Substitutions in a nanobody designed against a TetR family transcriptional regulator

Target, a TetR family transcriptional regulator: MGRPRTFDIDAAVDRAMELFWRQGFEATSTEDLVGGLGIARGSLYKAFGSKEQLYALALRRYCQRHAVGLIEVLDRAEQVRPAIRAVLLELVEADLADPELGCLLVNAATERSAHPDTVQQVSRTMGQIESALAGALERARVRGEIAADKKPQELAQFLTTFLQGLRVMGKARADRAFLDNAVEVALGALD

Starting nanobody, numbered sequentially along the chain: EVQLVESGGGLVQPGGSLTLSCAASGFISSLQVSAWYRQAPGKKRELVAYINSLGIAKYMDSVKGRFTISRDNAKNSVYLQMNSLRAEDTAVYYCAKVWYAYSLEYDPLVDYWGQGTLVTVSS

Computed backbone of the complex, before any changes:
């Protein structure tokens, strides 16, 4: 088929990602997508198939843009405590900038828990973050940065869970002092 | 697609001033962090300054007090005001966009790079 494509697919997915991130899956209508992406309804359908398929692409793009950097910082960290602190405080600043957004992974998990493809992608990404945390903590334990009796797997599970709760509270209570205090208490687990 | 275009570079005497501008073509989220990097001949590209979506700015030590980064969301633009320029500030200056400040230390995580504008500080 020699059908011409008159718009940038990657830019459209990025724009859809922002709409879904802000409004959620259910509240984002096809009209919102047509308007927000600046393309005809027929073009939207032909390029992406459905709202659900576009959402899956948007969620994957979010993971690529928002999870890979965290994993790389942890993989490169020479000191795990400062690295985790920097990541968590940056997320606090992002949430204070626009409290309505939060984390698309958390939003997807709560809104679309009955949708296997969504659940699988969320689980995979959270697993990658958990593994990066566990690896960084294991290296920190081996080099003596954290005590030998610490359990990196358990700390990684805690921090992965804490991270998501921090993002939820960033939406519900956009209060820097509250969020900063929670981060410092969470980092205490490493002491 | 999305392109970042720098302008305002040029030749300036030591002690002089320049304002660099960075304009985005196409859609870029206002939530992204905007940064300026520079690369002197034969040197690695280095971070100069960044400004996050809250308007909080950070600077490398050697430019603190001399450089000011700012943003204008309405014009989709980012600026670097450079005062008290020195010979060692001579470099190609690049603007960049990332989602998080912790990504600024790893070039492959930068979403968008500008093409660069040359600043030469010479008598």
């Amino acid at each position: 088929m020699g059908r011409p494509r008159t718009f940038d697919i990657d830019a459209a997915v990025d724009r859809a990602m922002e709409l879904f991130w802000r409004q959620g899956f259910e509240a984002t209508s096809t009209e919102d997508l047509v308007g927000g992406l600046g393309i005809a309804r027929g073009s939207l359908y032909k390029a992406f198939g459905s709202k659900e398929q576009l959402y899956a692409l948007a969620l994957r793009r979010y993971c690529q843009r928002h999870a890979v950097g965290l994993i790389e910082v942890l993989d490169r960290a020479e000191q795990v405590r400062p690295a985790i602190r920097a990541v968590l405080l940056e997320l606090v600043e992002a949430d204070l900038a626009d409290p309505e957004l939060g984390c698309l992974l958390v939003n997807a998990a709560t809104e679309r828990s009955a949708h296997p493809d969504t659940v699988q992608q969320v689980s995979r990404t959270m697993g990658q973050i958990e593994s990066a945390l566990a690896g960084a903590l294991e290296r920190a334990r081996v080099r003596g940065e954290i005590a030998a009796d610490k359990k990196p797997q358990e700390l990684a599970q805690f921090l992965t869970t804490f991270l998501q709760g921090l993002r939820v509270m960033g939406k519900a209570r956009a209060d820097r002092a509250f969020l900063d205090n929670a981060v410092e208490v969470a980092l205490g687990a490493l002491d | 697609e999305v392109q970042l275009v720098e302008s305002g570079g040029g030749l300036v005497q030591p002690g002089g001033s320049l304002t660099l501008s960075c304009a985005a073509s196409g859609f870029i989220s206002s939530l992204q962090v905007s940064a300026w990097y520079r690369q002197a001949p034969g040197k690695k590209r280095e971070l100069v300054a960044y400004i996050n979506s809250l308007g909080i700015a950070k600077y490398m030590d050697s430019v603190k007090g001399r450089f000011t980064i700012s943003r204008d969301n309405a014009k989709n633009s980012v600026y670097l005001q450079m005062n008290s320029l020195r010979a060692e500030d001579t470099a190609v200056y690049y603007c960049a966009k990332v989602w998080y400040a912790y990504s600024l230390e790893y070039d492959p995580l930068v979403d968008y790079w500008g093409q660069g504008t040359l600043v030469t500080v010479s008598s």

All structures and effects on binding described here are computed predictions, not experimental measurements.

The starting design is the first reference. L54S replaces a leucine in the binder's CDR2 that rests against target Glu93, Leu96 and Ala97. It would seem that L54S leaves predicted affinity higher, and this mutant becomes the reference. Ser54 keeps only the Ala97 contact, while in CDR1 Ser29 gains a hydrogen bond to target Glu18 and Leu31 meets target Trp21. A small, neutral, polar residue may suit the surroundings of acidic Glu93 better than leucine does.

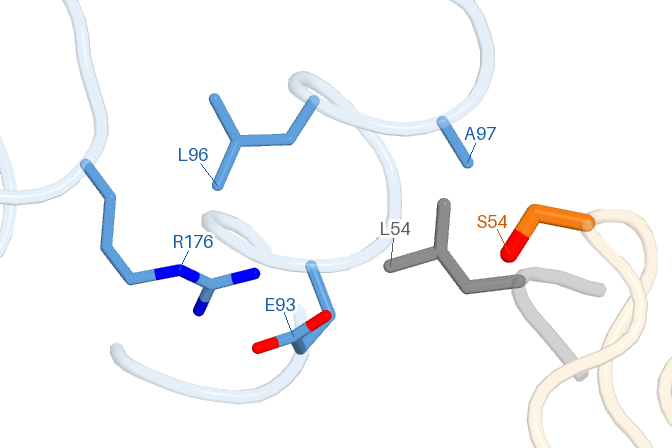
L54S near target Glu93, Leu96, Ala97 and Arg176, with the old side chain gray, the new one orange and target residues blue. Throughout, dashed lines are the polar contacts of just the one model drawn; the discussion ignores those that don't recur across predictions.

S103A alters a CDR3 serine that has no stable contact with the target. As modelled, the substitution leaves binding about as it is, and the reference is kept. Ala103 also makes no lasting contact, which suggests that the serine hydroxyl contributes little.

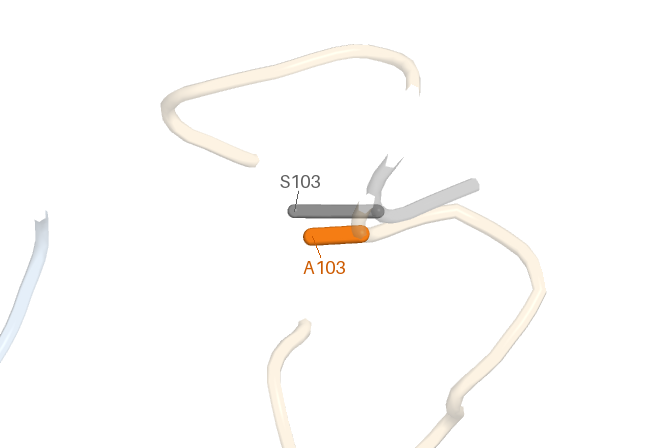
S103A, with no target residue near enough to be drawn.

L109F enlarges a CDR3 leucine lying against target Gly69 and Glu72. Predicted binding after L109F is reduced, and leucine stays. Phe109 only grazes target Gln64, Arg65 and Gly69, and binder Tyr106 trades target Arg76 for Val73 and Ala83. The rigid ring probably fits this helical surface less well.

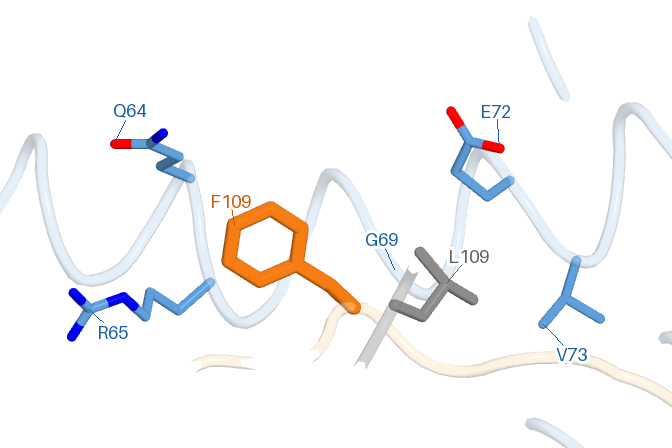
L109F with target Gln64, Arg65, Gly69, Glu72 and Val73.

P108E replaces a CDR3 proline that does not steadily touch the target. What P108E does to computed binding is strengthen it, so it is carried forward. Glu108 lies against target Arg76 and forms a salt bridge with it, and binder Tyr102 and Tyr106 gain contacts with target Leu70 and Val73, respectively. These gains apparently outweigh a lost salt bridge between binder Asp111 and target Arg65.

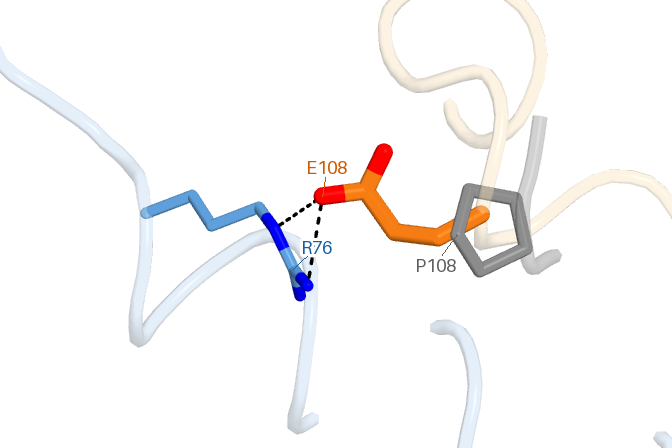
P108E with target Arg76.

L109E puts a charge in place of binder Leu109, which now touches target Glu72. The substitution greatly impairs predicted binding and is not kept. No reliable pose emerges, so new contacts cannot be assigned, although repulsion from Glu72 is a plausible cause.

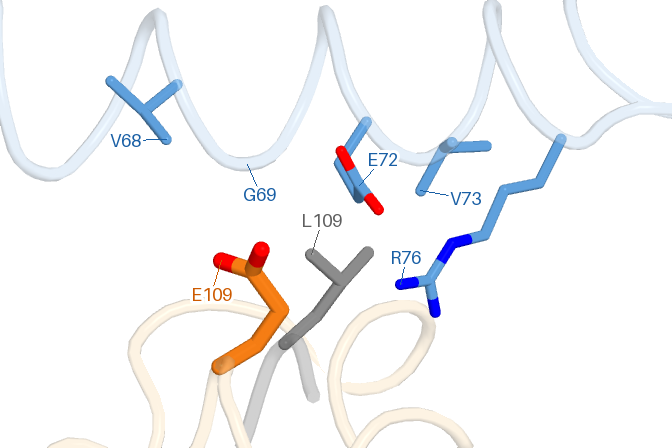
L109E with target Val68, Gly69, Glu72, Val73 and Arg76.

Y106E removes a CDR3 ring that sits on target Val73 and Arg76. Given Y106E, the binder is expected to bind far worse, and the reference stands. This mutant cannot be placed on the target with confidence either. Glutamate might in principle pair with Arg76, but it probably cannot replace the broad surface that tyrosine offers both residues.

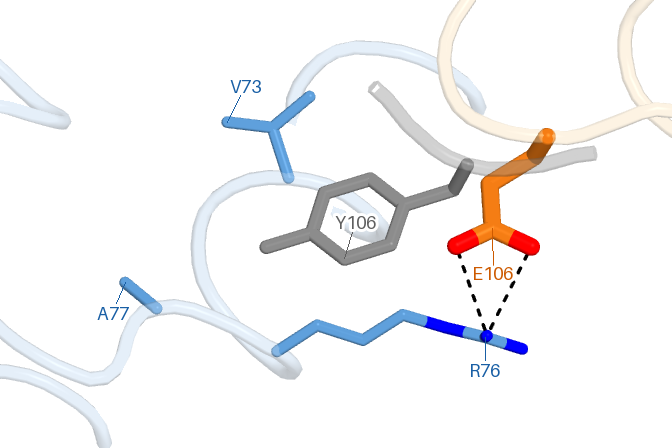
Y106E with target Val73, Arg76 and Ala77.

L109F is next made in the reference carrying Glu108, where Leu109 contacts target Glu72. Here it would seem to leave predicted affinity much lower, and it is set aside. Phe109 touches target Glu72 and Arg76, and the bridge from binder Asp111 to target Arg65 returns, but binder Glu108 no longer lies against Arg76. The ring may compete with its neighbor for room at that arginine.

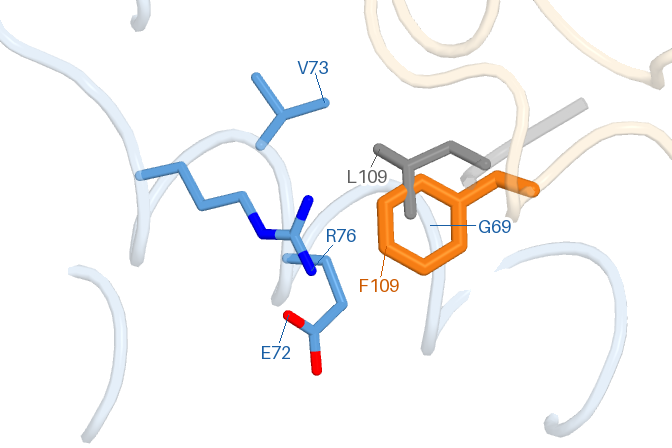
L109F with target Gly69, Glu72, Val73 and Arg76.

Q32R changes a CDR1 glutamine with no persistent partner on the target. In the model, Q32R strengthens binding, and it joins the reference. Arg32 forms a salt bridge with Asp98 in a target loop, which likely outweighs its proximity to the like charge of target Arg22. Binder Ser53 now meets target Glu93 and Ala94, and binder Ser54 hydrogen-bonds to Glu93, while some contacts with target Trp21 and Leu101 are lost.

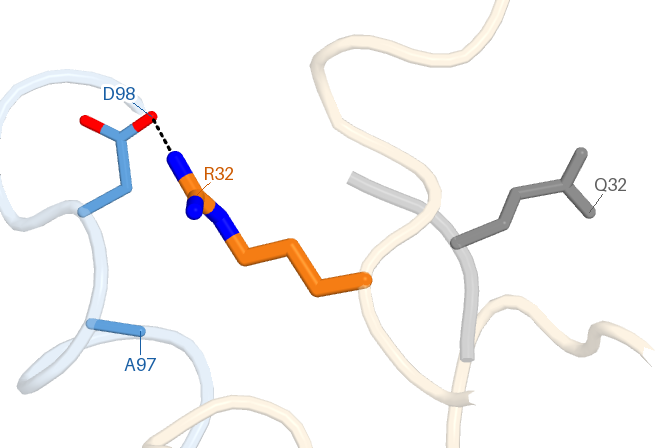
Q32R with target Ala97 and Asp98.

S30R/S53R replaces two binder serines. Ser30 in CDR1 hydrogen-bonds to target Glu18 and touches Trp21, and Ser53 in CDR2 sits against target Glu93 and Ala94. Computed binding after S30R/S53R is reduced, and neither substitution is retained. Arg30 forms a salt bridge with Glu18 but approaches target Arg15, while Arg53 finds no steady partner. Charge repulsion or the loss of a close fit at position 53 could be responsible, and this mutant does not separate them.

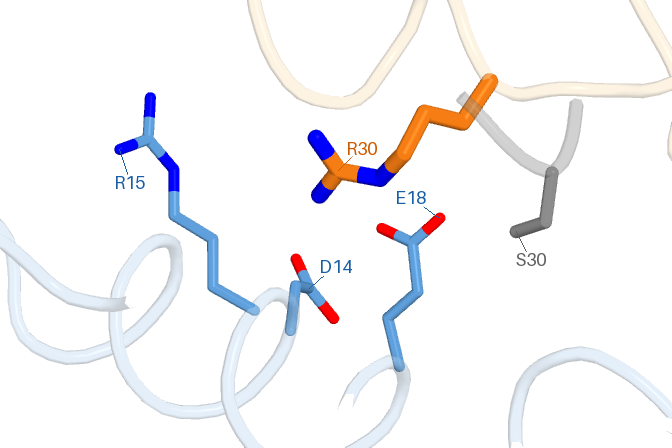
S30R with target Asp14, Arg15 and Glu18, the old binder superimposed on the new pose.

S30T/S103T adds a methyl group to binder Ser30, beside target Glu18 and Trp21, and to binder Ser103, which now just brushes target Val73. The pair improves predicted binding, and both enter the reference. Thr30 keeps a hydrogen bond to Glu18 and the Trp21 contact, Thr103 settles against target Gly69 and Val73, and binder Ser53 gains a backbone hydrogen bond to target Glu90. Added nonpolar surface with the hydroxyls preserved may explain the gain, though neither threonine can be credited alone.

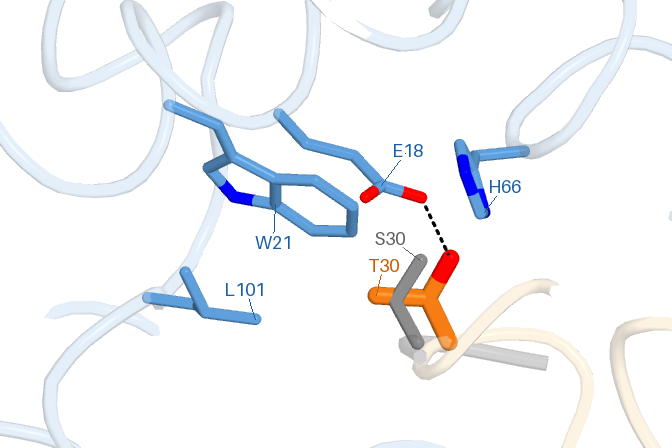
S30T with target Glu18, Trp21, His66 and Leu101.

S54D introduces an acid where binder Ser54 hydrogen-bonds to target Glu93. Its effect on modelled binding is to weaken it sharply, so serine remains. Asp54 gains a salt bridge with target Arg176 but lies close to Glu93, and binder Ser53 loses its hydrogen bonds to target Glu90. Repulsion from this acidic helix probably costs more than the new bridge returns.

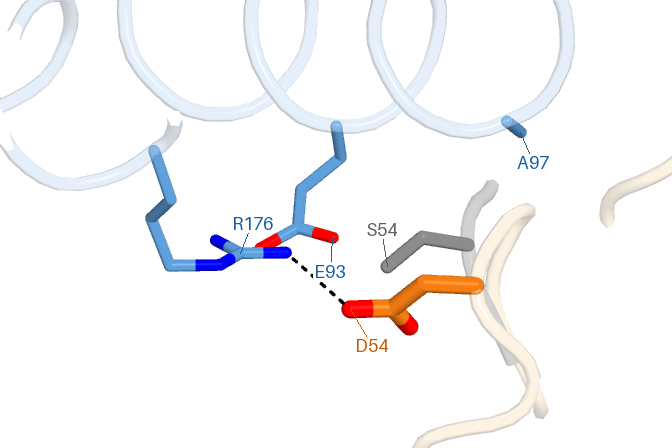
S54D with target Glu93, Ala97 and Arg176.

Y100F/Y102L alters two CDR3 tyrosines. Tyr100 hydrogen-bonds to target His66 and touches Glu90, Leu91 and Ala94, while Tyr102 covers target Leu70, Val73, Ala86, Val87, Glu90 and Leu91. With both substitutions, the binder is expected to bind worse, and the tyrosines are kept. Phe100 leaves His66 for much of the surface that Tyr102 covered, and Leu102 reaches only Val73, Ala86 and Val87. The missing hydroxyl at 100, the smaller side chain at 102, or both may account for the loss.

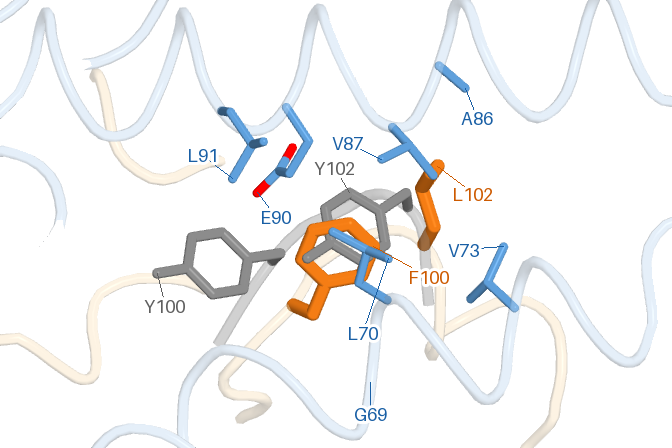
Y100F/Y102L with target Gly69, Leu70, Val73, Ala86, Val87, Glu90 and Leu91.

R32Y replaces the binder arginine that touches target Ala97 and pairs with Asp98. It appears to leave predicted affinity far lower, and the reference is unchanged. Tyr32 hydrogen-bonds to target Arg65 instead, and binder Thr30 and Asn52 lose their respective contacts with target Trp21 and Glu93. The salt bridge may therefore help hold both CDR1 and CDR2 in place.

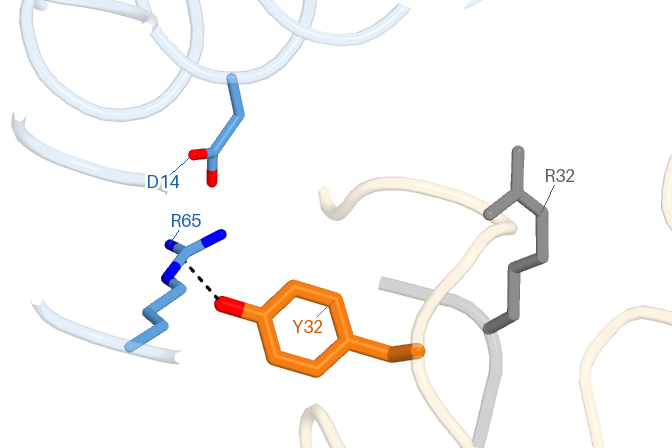
R32Y with target Asp14 and Arg65, the old binder superimposed on the new pose.

R32L/Y112L removes the same arginine along with binder Tyr112, which only skims target Arg65. As computed, the pair greatly weakens binding, and it is not adopted. The pose shifts, and neither leucine holds a contact with the target. Loss of the Asp98 salt bridge is the likely cause, in line with R32Y, but a contribution from Y112L cannot be excluded.

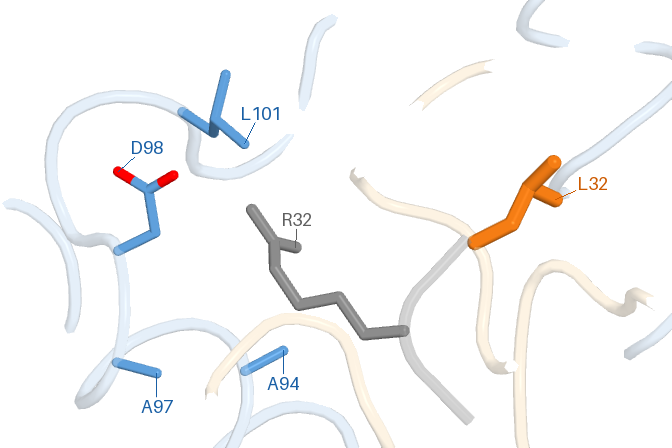
R32L with target Ala94, Ala97, Asp98 and Leu101.

S53K lengthens binder Ser53, which hydrogen-bonds to target Glu90 and lies against Glu93 and Ala94. Predicted binding after S53K is much reduced, and serine is retained. Lys53 pairs with target Asp98 instead, near the like charge of target Arg22, and binder Asn52 and Ser54 lose contact with Glu93. Like arginine at this position, lysine seems too long for the site despite the surrounding acids.

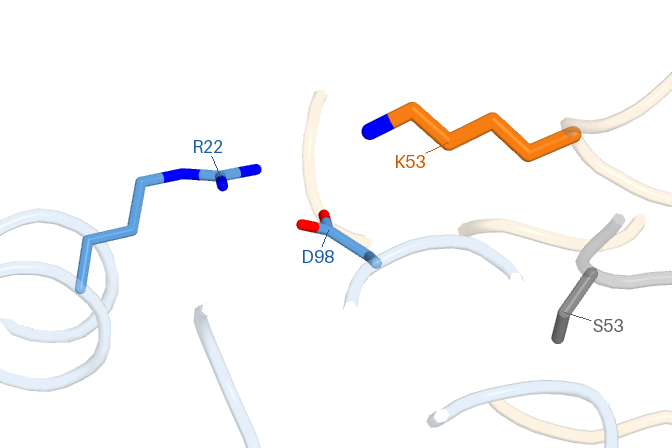
S53K with target Arg22 and Asp98, the old binder superimposed on the new pose.

The highest-ranked design in the series carries S30T/Q32R/L54S/S103T/P108E. It is predicted to bind far better than the starting design, and its interface is modelled with confidence.

Final sequence: EVQLVESGGGLVQPGGSLTLSCAASGFISTLRVSAWYRQAPGKKRELVAYINSSGIAKYMDSVKGRFTISRDNAKNSVYLQMNSLRAEDTAVYYCAKVWYAYTLEYDELVDYWGQGTLVTVSS

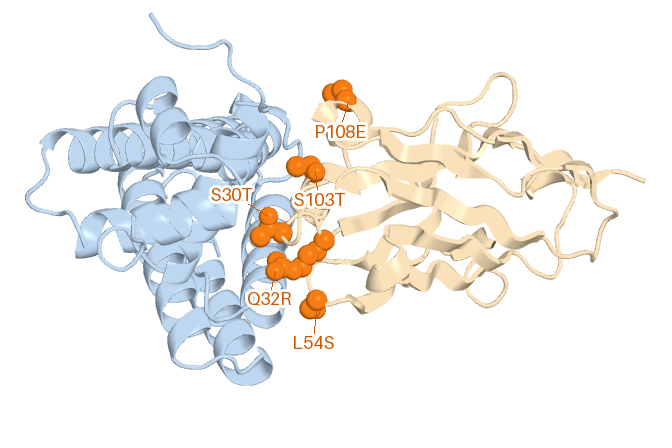
The final complex, with the target pale blue, the binder pale orange and side chains that differ from the start as orange spheres.

Against this target, the predictions favor an aromatic CDR3 laid across the helices, with Trp99 on target Arg65 and His66, Tyr100 hydrogen-bonded to His66, Tyr102 on the nonpolar patch around target Leu70, Val73 and Val87, and Tyr106 on target Val73 and Arg76. They also favor two salt bridges, from binder Arg32 to target Asp98 and from binder Glu108 to target Arg76. Small hydroxyl-bearing residues suit the close approaches, with serines at binder positions 53 and 54 beside target Glu90 and Glu93, and threonines, assessed only together, at 30 and 103. Binder position 109 prefers leucine to phenylalanine or glutamate. The predictions disfavor an acid at 54 or 106, a long basic side chain at 53, an uncharged residue at 32, and the joint replacement of Tyr100 and Tyr102. A new salt bridge appears to be of little use when it displaces the contacts that CDR2 makes with the target's acidic helix.